Fitting an antibody to a bacterial thioredoxin domain

How does an antibody grip a surface that offers few charged side chains to pair with? This site on a bacterial thioredoxin domain-containing protein consists largely of tryptophans, prolines and small aliphatic residues, spread over loops and helices. A binder must cover that greasy surface while leaving its backbone polar groups with hydrogen-bond partners.

Target sequence: MIPDYTESNFAGIEHGNGVAVIRFHAPWCEPCRRSEHLFDEAVTLFPAAVRAGKVNVMQAPVLAAKYAVWGLPVVLIFKDGREFARISGPQTASVFGEAVHDALL

Starting antibody Fv: VH: QVQLVQSGAEVKKPGASVKVSCKASGYTFTDLYIHWVRQAPGQGLEWMGWIYPIIGVTNYAQKFQGRVTMTRDTSISTAYMELSRLRSDDTAVYYCARQGGGWDSPAAKALAYWGQGTLVTVSS VL: DIQMTQSPSSLSASVGDRVTITCRASQSVYNMLNWYQQKPGKAPKLLIYAASNLQSGVPSRFSGSGSGTDFTLTISSLQPEDFATYYCQQSYSSTLTFGQGTKVEIK

Computed backbone of the complex, before any changes:
Amino acid sequence: MIPDYTESNFAGIEHGNGVAVIRFHAPWCEPCRRSEHLFDEAVTLFPAAVRAGKVNVMQAPVLAAKYAVWGLPVVLIFKDGREFARISGPQTASVFGEAVHDALL
Amino acid sequence: QVQLVQSGAEVKKPGASVKVSCKASGYTFTDLYIHWVRQAPGQGLEWMGWIYPIIGVTNYAQKFQGRVTMTRDTSISTAYMELSRLRSDDTAVYYCARQGGGWDSPAAKALAYWGQGTLVTVSS
Amino acid sequence: DIQMTQSPSSLSASVGDRVTITCRASQSVYNMLNWYQQKPGKAPKLLIYAASNLQSGVPSRFSGSGSGTDFTLTISSLQPEDFATYYCQQSYSSTLTFGQGTKVEIK
Repeated sequence: MIPDYTESNFAGIEHGNGVAVIRFHAPWCEPCRRSEHLFDEAVTLFPAAVRAGKVNVMQAPVLAAKYAVWGLPVVLIFKDGREFARISGPQTASVFGEAVHDALL
Repeated sequence: QVQLVQSGAEVKKPGASVKVSCKASGYTFTDLYIHWVRQAPGQGLEWMGWIYPIIGVTNYAQKFQGRVTMTRDTSISTAYMELSRLRSDDTAVYYCARQGGGWDSPAAKALAYWGQGTLVTVSS
Repeated sequence: DIQMTQSPSSLSASVGDRVTITCRASQSVYNMLNWYQQKPGKAPKLLIYAASNLQSGVPSRFSGSGSGTDFTLTISSLQPEDFATYYCQQSYSSTLTFGQGTKVEIK
């Protein structure tokens, strides 16, 4: 299962090493609902060392604001605890895979 | 009831800066985004950016990047928008606006509550 | 940025007319489109959010429809207080953009 993050448990992402791929979404967000399966599929294809997670902005509004999240969905890629890239809107698994590949280099 | 009250009209010369205030009441000021939108005379609405008051994070429209600064004072429930290096085409009514609610509904992405507007005139 | 184009720029109508205003986005914004009404000298007033949801306190003669790139605001029977300028606005992207406005005038 892809873990859920809020302000209370996100420190492992911000202070960790390696690559983490974090999806911000809301339940009422139509493009979020339509594209969730594409993200879930992409996660199954990531190397085992890559962490994946989700942030429901209803449950984590301060975390969303910290990363200037307004448009949804958005996927942030962290490298060694810092934002490396961000991918806006619904995207295919290949887009996520390419961005993860770039972060691992 | 939610109310946003803005500072009064200002007249500025080109090259100056202006700082417009927006005092919020009727809700918890730190919980919700404040947006700034301007409207030149006879023209449409132009979004400038937002601030999230609890942590002071901002997001600016690219057109204003480098000239706009949005801040807040949480102790007096007031948001500020400062625009520097003014020019004549910055003459406009400047509005603050609050999102329709928190992230629990799509109304979060709409501007439901507006200040009365502040006219800023930039002339030589 | 996502460009929002309204049509028409202005129209003249009589009380009781059915009025239709369209808004086109330069790329899909899904259902993330809002409509506002503005009268001279006043701040905008939210009418519709998320394409079709009526804001509290807005009369039921206002309705919104569409998704993706094409959206419509409909006033089923125009009232004297409805002569105003109407704006669409997308909220899908990280930046907000408004249409150029549609002025509804007395015929």

Nothing here is measured: every structure and every effect is a prediction. Residues are numbered sequentially along each chain, not by an antibody numbering scheme, and binder residues are labelled heavy or light.

At the start, heavy Y33, H35, W50, W103 and K109 and light L96 surround target W70. Heavy CDR-H2 lies along the target helix carrying V62, A65 and K66, while light CDR-L1 meets target E30 and P31. Each step makes one or more swaps in the template, the best design so far, and is judged against it.

Step 1. Heavy D104→Y is predicted to diminish binding sharply. The CDR-H3 aspartate only grazes target W28 and M58, and with tyrosine the complex cannot be modelled reliably. A bulky ring may disturb the loop that presents the deeply engaged heavy W103 next door. The template keeps aspartate.

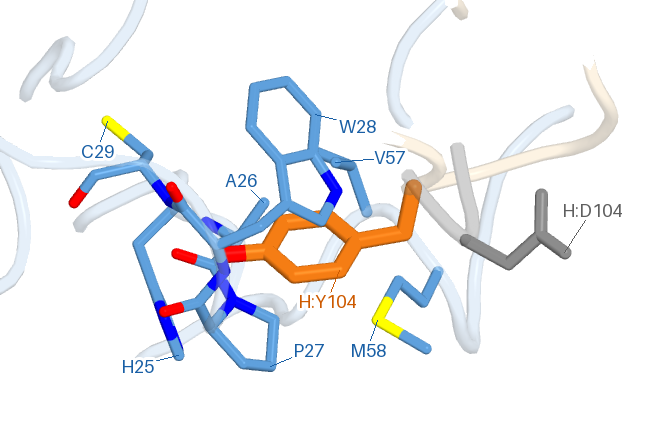
Heavy D104→Y, overlaid on the template's pose near target W28, V57 and M58, with the old side chain gray, the new one orange and target residues blue. The close-ups each come from a single predicted structure, whose polar contacts are dashed; the description keeps to bonds found in a majority of the models.

Step 2. Light M32→E is predicted to boost binding greatly. The CDR-L1 methionine rests against target C29 and P31, whereas glutamate just brushes these and W28. Light S91 gains a backbone hydrogen bond to target W70, while the bonds from heavy Y33 to target V69 and from light N31 to target E30 disappear. The glutamate's own contacts do not explain the gain, though the antibody may settle into a better position. This design becomes the template.

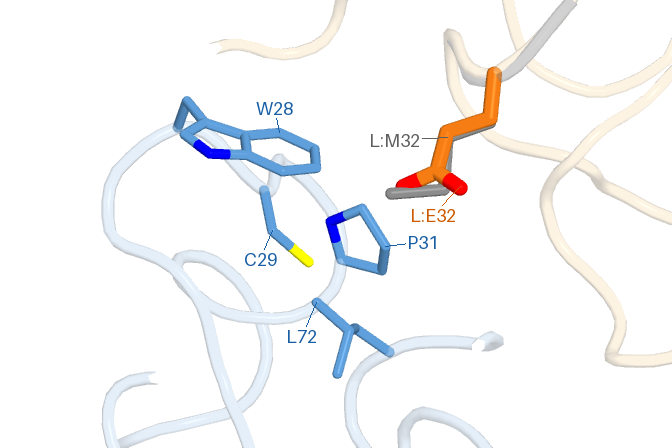
Light M32→E beside target W28, C29, P31 and L72.

Step 3. With light Y30→L, predicted binding is much weaker. The CDR-L1 tyrosine lies across target P31, R34 and P90, and the leucine variant has no dependable binding geometry. Aromatic faces stack well on proline rings, so a branched aliphatic group is plausibly a poor substitute. Tyrosine stays.

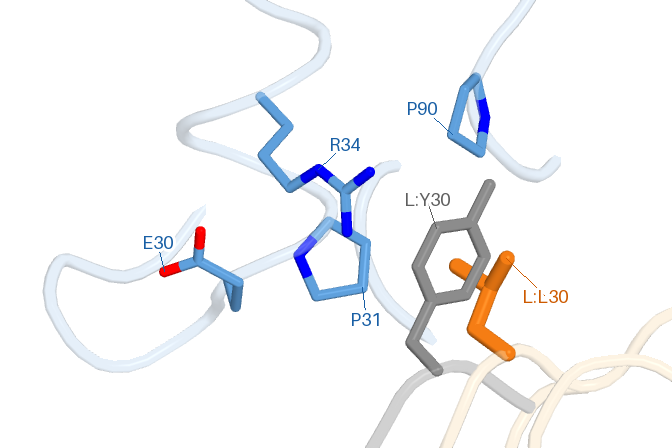
Light Y30→L with target E30, P31, R34 and P90.

Step 4. Heavy I55→S, heavy D104→G, light Y30→H and light Y92→P together are strongly disfavored by the calculation, which cannot place the variant with any certainty. The set removes an isoleucine covering target V62, A65 and K66 and both tyrosines that meet target P31. Glycine and proline may also reshape CDR-H3 and CDR-L3. No one swap can be blamed, and none is kept.

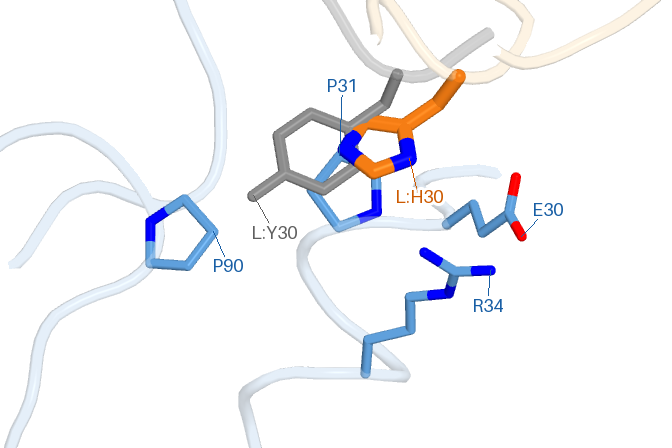
Light Y30→H among target E30, P31, R34 and P90.

Step 5. Combining heavy I54→L, heavy A108→L, light S94→D and light L96→N is expected to give a far weaker binder. In the template, heavy I54 contacts target V62, light L96 leans on target W70, and the alanine and serine skim that same tryptophan. The variant's arrangement is unresolved, but added bulk and polarity around the indole are plausible liabilities. The template is unchanged.

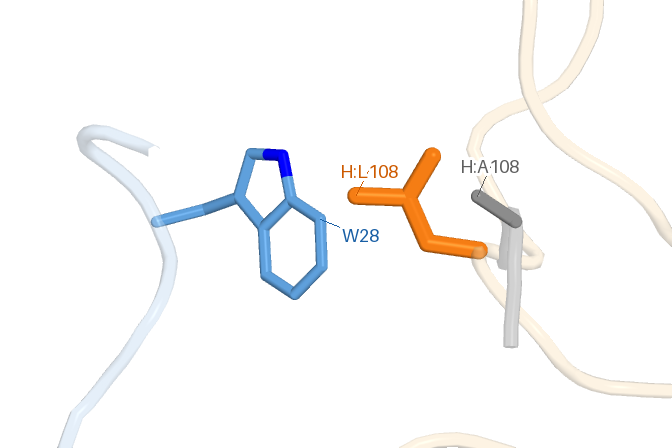
Heavy A108→L, superimposed on the template's pose, with target W28.

Step 6. Heavy W50→F, heavy Y52→N, light S93→W and light S94→N together are predicted to diminish binding greatly. Heavy F50 still meets target A68 and W70, light W93 reaches target S88, and light N94 hydrogen-bonds to the backbone of target G71. Heavy Y33 also regains its bond to target V69. In CDR-H2, however, heavy N52 loses target V62, heavy I55 loses V62 and A65, and heavy V57 loses A65. The new contacts apparently fail to repay a looser hold on the helix, and the set is dropped.

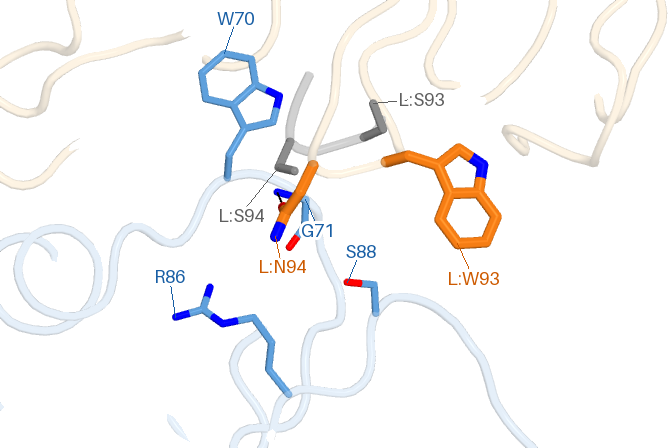
Light S94→N and S93→W near target W70, G71, R86 and S88.

Step 7. The single swap light S94→V makes predicted binding far weaker. Serine and valine alike make only glancing contact with target W70 and G71, so the contacts leave the loss unexplained. A β-branched side chain might suit the CDR-L3 backbone poorly. Serine remains.

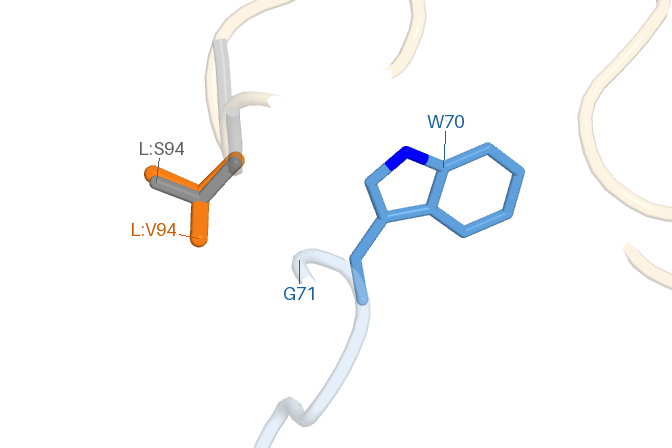
Light S94→V next to target W70 and G71.

Step 8. Light E32→Y is heavily disfavored by the calculation. Tyrosine does more locally than glutamate, pressing against target W28 and P31 and hydrogen-bonding to the backbone of target L72. Light Y92 gains a bond to the backbone of target G89 but leaves P31, and light Y30 leaves target R34. The ring may displace its neighbors. Both methionine and tyrosine touch the target more than glutamate does, yet rank lower, so the template retains glutamate.

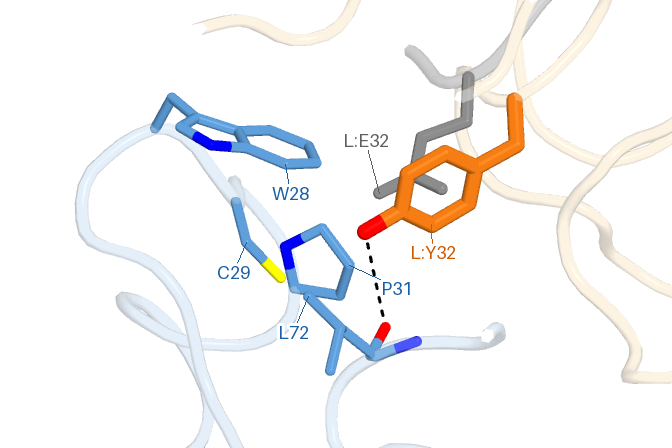
Light E32→Y with target W28, C29, P31 and L72.

Step 9. Heavy A108→F is expected to yield a much weaker binder. The CDR-H3 alanine scarcely reaches target W70, whereas phenylalanine sits against it. That contact alone gives no reason for a loss, but the indole is already well surrounded, and another ring could strain the loop. Alanine is retained.

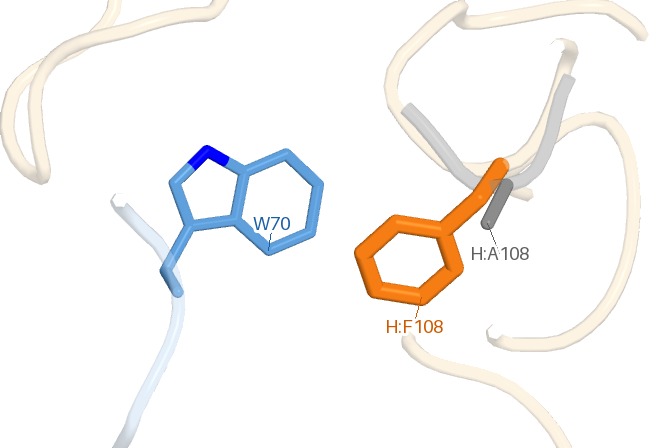
Heavy A108→F beside target W70.

Step 10. For heavy K109→R, predicted binding is far weaker. The CDR-H3 lysine runs along target W28 and W70 and hydrogen-bonds to the W70 backbone. Arginine preserves all this and adds target L72, and the bond from heavy Y33 to target V69 returns, but heavy P106 comes away from target W28. The broad guanidinium may fit less well than lysine's compact tip, despite carrying the same charge. Lysine stays.

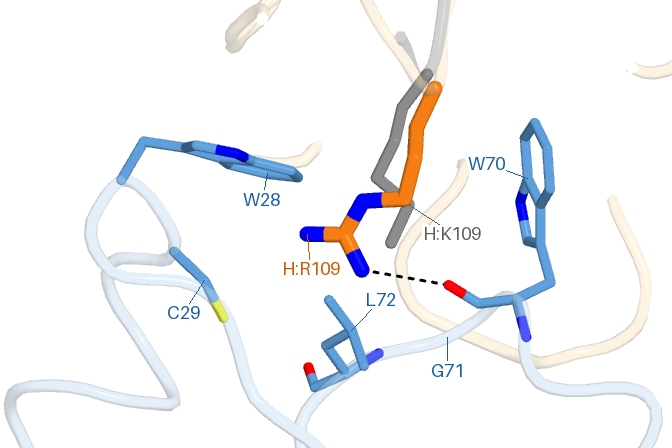
Heavy K109→R amid target W28, C29, W70, G71 and L72.

Step 11. Heavy Y33→Q, heavy Y52→E, light Y92→R and light S94→G are jointly predicted to diminish binding severely, and no trustworthy complex emerges. The tyrosines cover target W70, the V62 and A65 patch, and P31, respectively, while the serine sits at the edge of W70 and G71. Trading rings for flexible polar chains probably sacrifices nonpolar contact, though the individual costs are unknown. All are discarded.

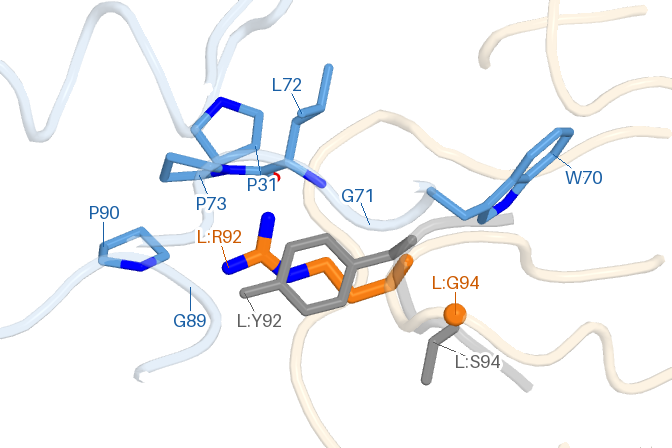
Light Y92→R and S94→G, overlaid on the template's pose, near target P31, W70, G71 and P90.

Step 12. The calculation strongly disfavors the combination of heavy I54→R, heavy S105→G, light Y30→R and light N31→D. It leaves the variant's position uncertain, so only the old contacts offer clues. Arginines replace side chains lying on target V62 and on target P31, R34 and P90, and an aspartate arrives beside target E30, where like charges could repel. Glycine may also loosen CDR-H3 near target W28. The template stands.

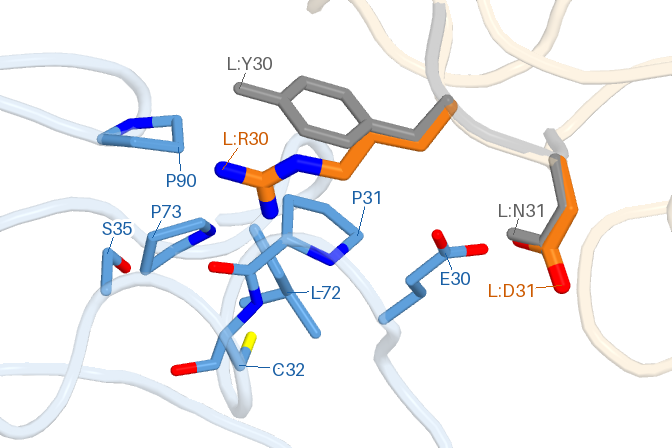
Light Y30→R and N31→D, superimposed on the template's pose, with target E30, P31, C32 and P90.

Step 13. Heavy Y52→P, heavy K109→R, light N31→P and light Y92→D together are expected to make a far weaker binder. No convincing docked structure results. The arginine is already disfavored alone, and the other swaps strip rings from target V62, A65 and P31 and put backbone-restricting prolines into CDR-H2 and CDR-L1. Nothing carries forward.

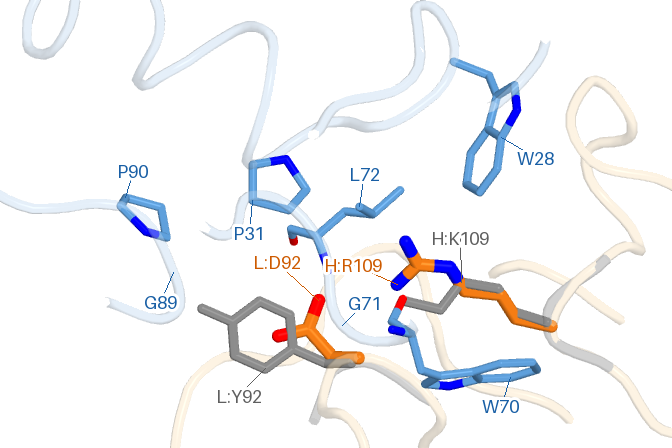
Heavy K109→R and light Y92→D, placed on the template's pose, with target W28, P31, W70 and P90.

Step 14. On its own, heavy Y52→E is predicted to diminish binding. Tyrosine touches target V62 and A65, but glutamate keeps only A65, and heavy I55 slips off both. The asparagine variant of step 6 shows the same retreat, suggesting that the ring helps seat CDR-H2 on this nonpolar helix face. Tyrosine is kept.

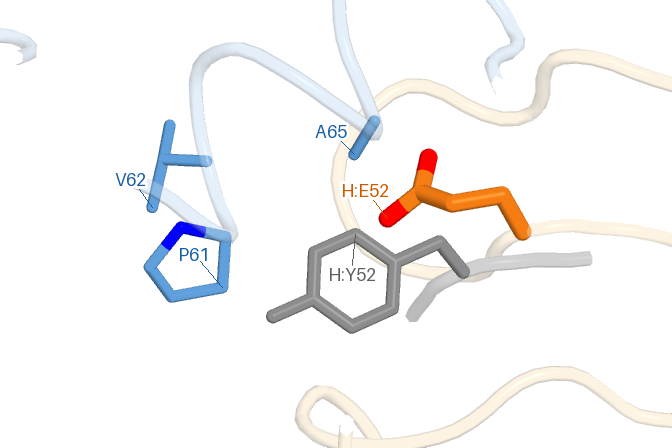
Heavy Y52→E facing target P61, V62 and A65.

Step 15. Heavy K109→V leaves predicted binding much weaker. Valine still touches target W70 but loses target W28 and cannot donate lysine's hydrogen bond. Heavy Y33, V57 and N59 pick up contacts around target A65 to A68, while heavy W50 leaves target W70 and light Y30 and Y92 lose target R34 and P31, respectively. With arginine also disfavored, the position seems to need lysine's particular reach and slim shape, and the template keeps it.

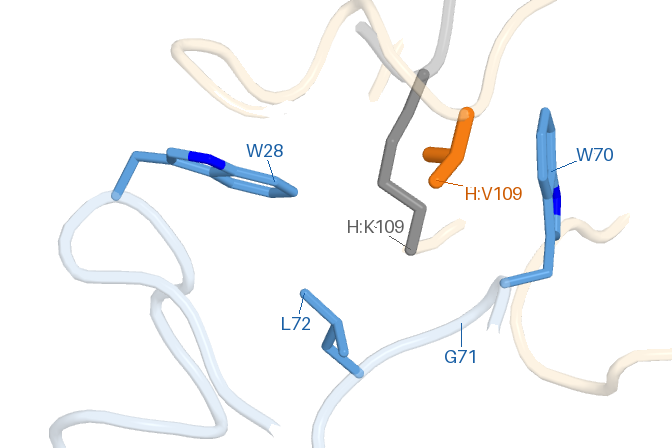
Heavy K109→V with target W28, W70, G71 and L72.

Step 16. Heavy V57→T, heavy D104→E, light S52→D and light T95→P together are predicted to boost binding. In CDR-H2, threonine keeps valine's contacts with target A65 and A68 and adds a hydrogen bond to the A65 backbone, as its similar shape and extra hydroxyl allow. Heavy E104 grazes target W28 and M58 just as aspartate does, and neither light position has a lasting target contact before or after. The new bond is an attractive explanation, but no variant isolates it. All four swaps enter the template.

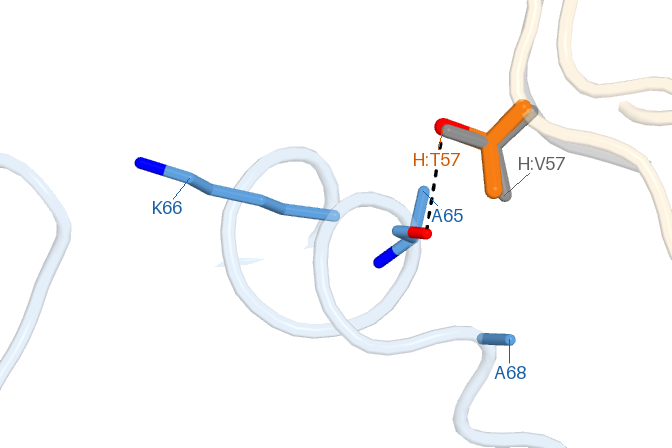
Heavy V57→T beside target A65, K66 and A68.

Step 17. With heavy I54→G, predicted binding is stronger. Isoleucine rests on target V62, whereas glycine makes no persistent contact. Heavy Y52 also gives up V62, but heavy Y33 recovers its hydrogen bond to the backbone of target V69. That bond appears in disfavored variants too, so it is unlikely to be the whole explanation. Glycine may let CDR-H2 turn more comfortably, a freedom the earlier leucine and arginine would not offer. This design becomes the template.

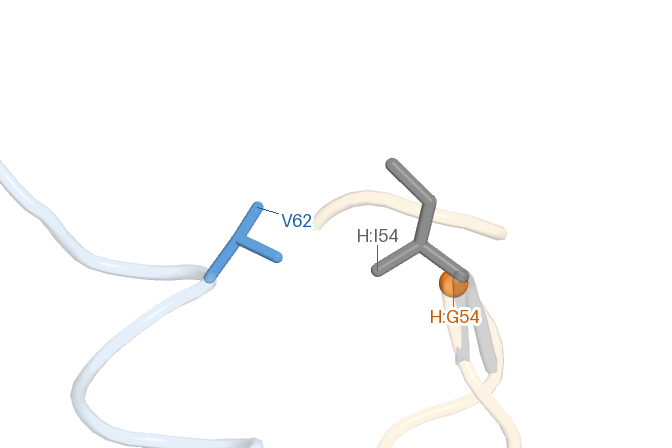
Heavy I54→G near target V62.

Step 18. Heavy S105→A is strongly disfavored by the calculation. The CDR-H3 serine brushes target W28, whereas alanine brushes target P31, and heavy I55 loses target V62. Such scattered changes hint that the antibody shifts, perhaps because the hydroxyl helps hold the loop's shape. Serine is retained.

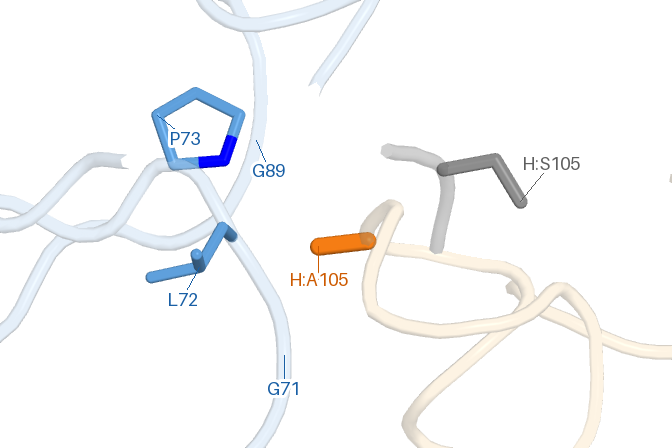
Heavy S105→A, with the template overlaid on the variant's pose, near target G71, L72, P73 and G89.

The best design overall is the template from step 17, carrying heavy I54→G, V57→T and D104→E and light M32→E, S52→D and T95→P. Its interface is modelled with confidence, and it is expected to be a far stronger binder than the starting antibody.

Final sequence: VH: QVQLVQSGAEVKKPGASVKVSCKASGYTFTDLYIHWVRQAPGQGLEWMGWIYPGIGTTNYAQKFQGRVTMTRDTSISTAYMELSRLRSDDTAVYYCARQGGGWESPAAKALAYWGQGTLVTVSS VL: DIQMTQSPSSLSASVGDRVTITCRASQSVYNELNWYQQKPGKAPKLLIYAADNLQSGVPSRFSGSGSGTDFTLTISSLQPEDFATYYCQQSYSSPLTFGQGTKVEIK

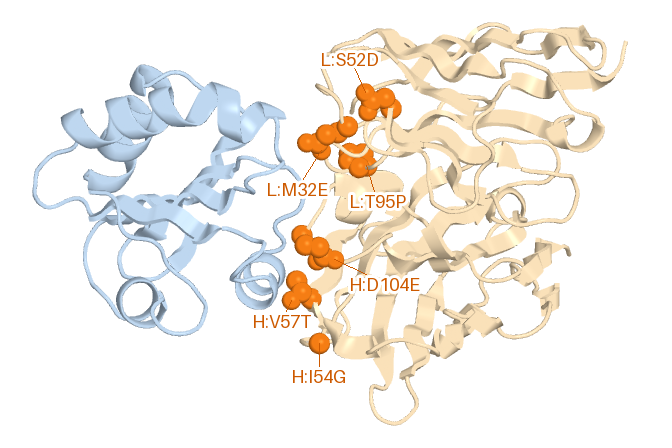
The whole final complex, with the target pale blue, the binder pale orange and side chains that differ from the start as orange spheres.

The predictions favor a binder built around target W28 and W70. Heavy W103 spans both and reaches target V57, M58, P61 and L72, while heavy P106 rests on W28. Heavy Y33, H35 and W50 and light L96 enclose W70, and heavy K109 and light S91 hydrogen-bond to its backbone. Of the side chains tried at heavy 109, lysine is preferred.

Along the target helix, the calculation favors an aromatic ring at heavy 52 and glycine at heavy 54, with heavy I55 supplying nonpolar cover. Threonine at heavy 57 bonds to the target backbone, although its predicted benefit is known only as part of a group. Near target P31, the favored design has tyrosines at light 30 and 92 and a lightly touching glutamate at light 32.

The predictions argue against large rings at heavy 104, heavy 108 and light 32, against replacing the serines at heavy 105 and light 94 with nonpolar residues, and against trading interface tyrosines for charged chains. Added contact is a poor guide here: the favored designs preserve the aromatic core and refine its edges.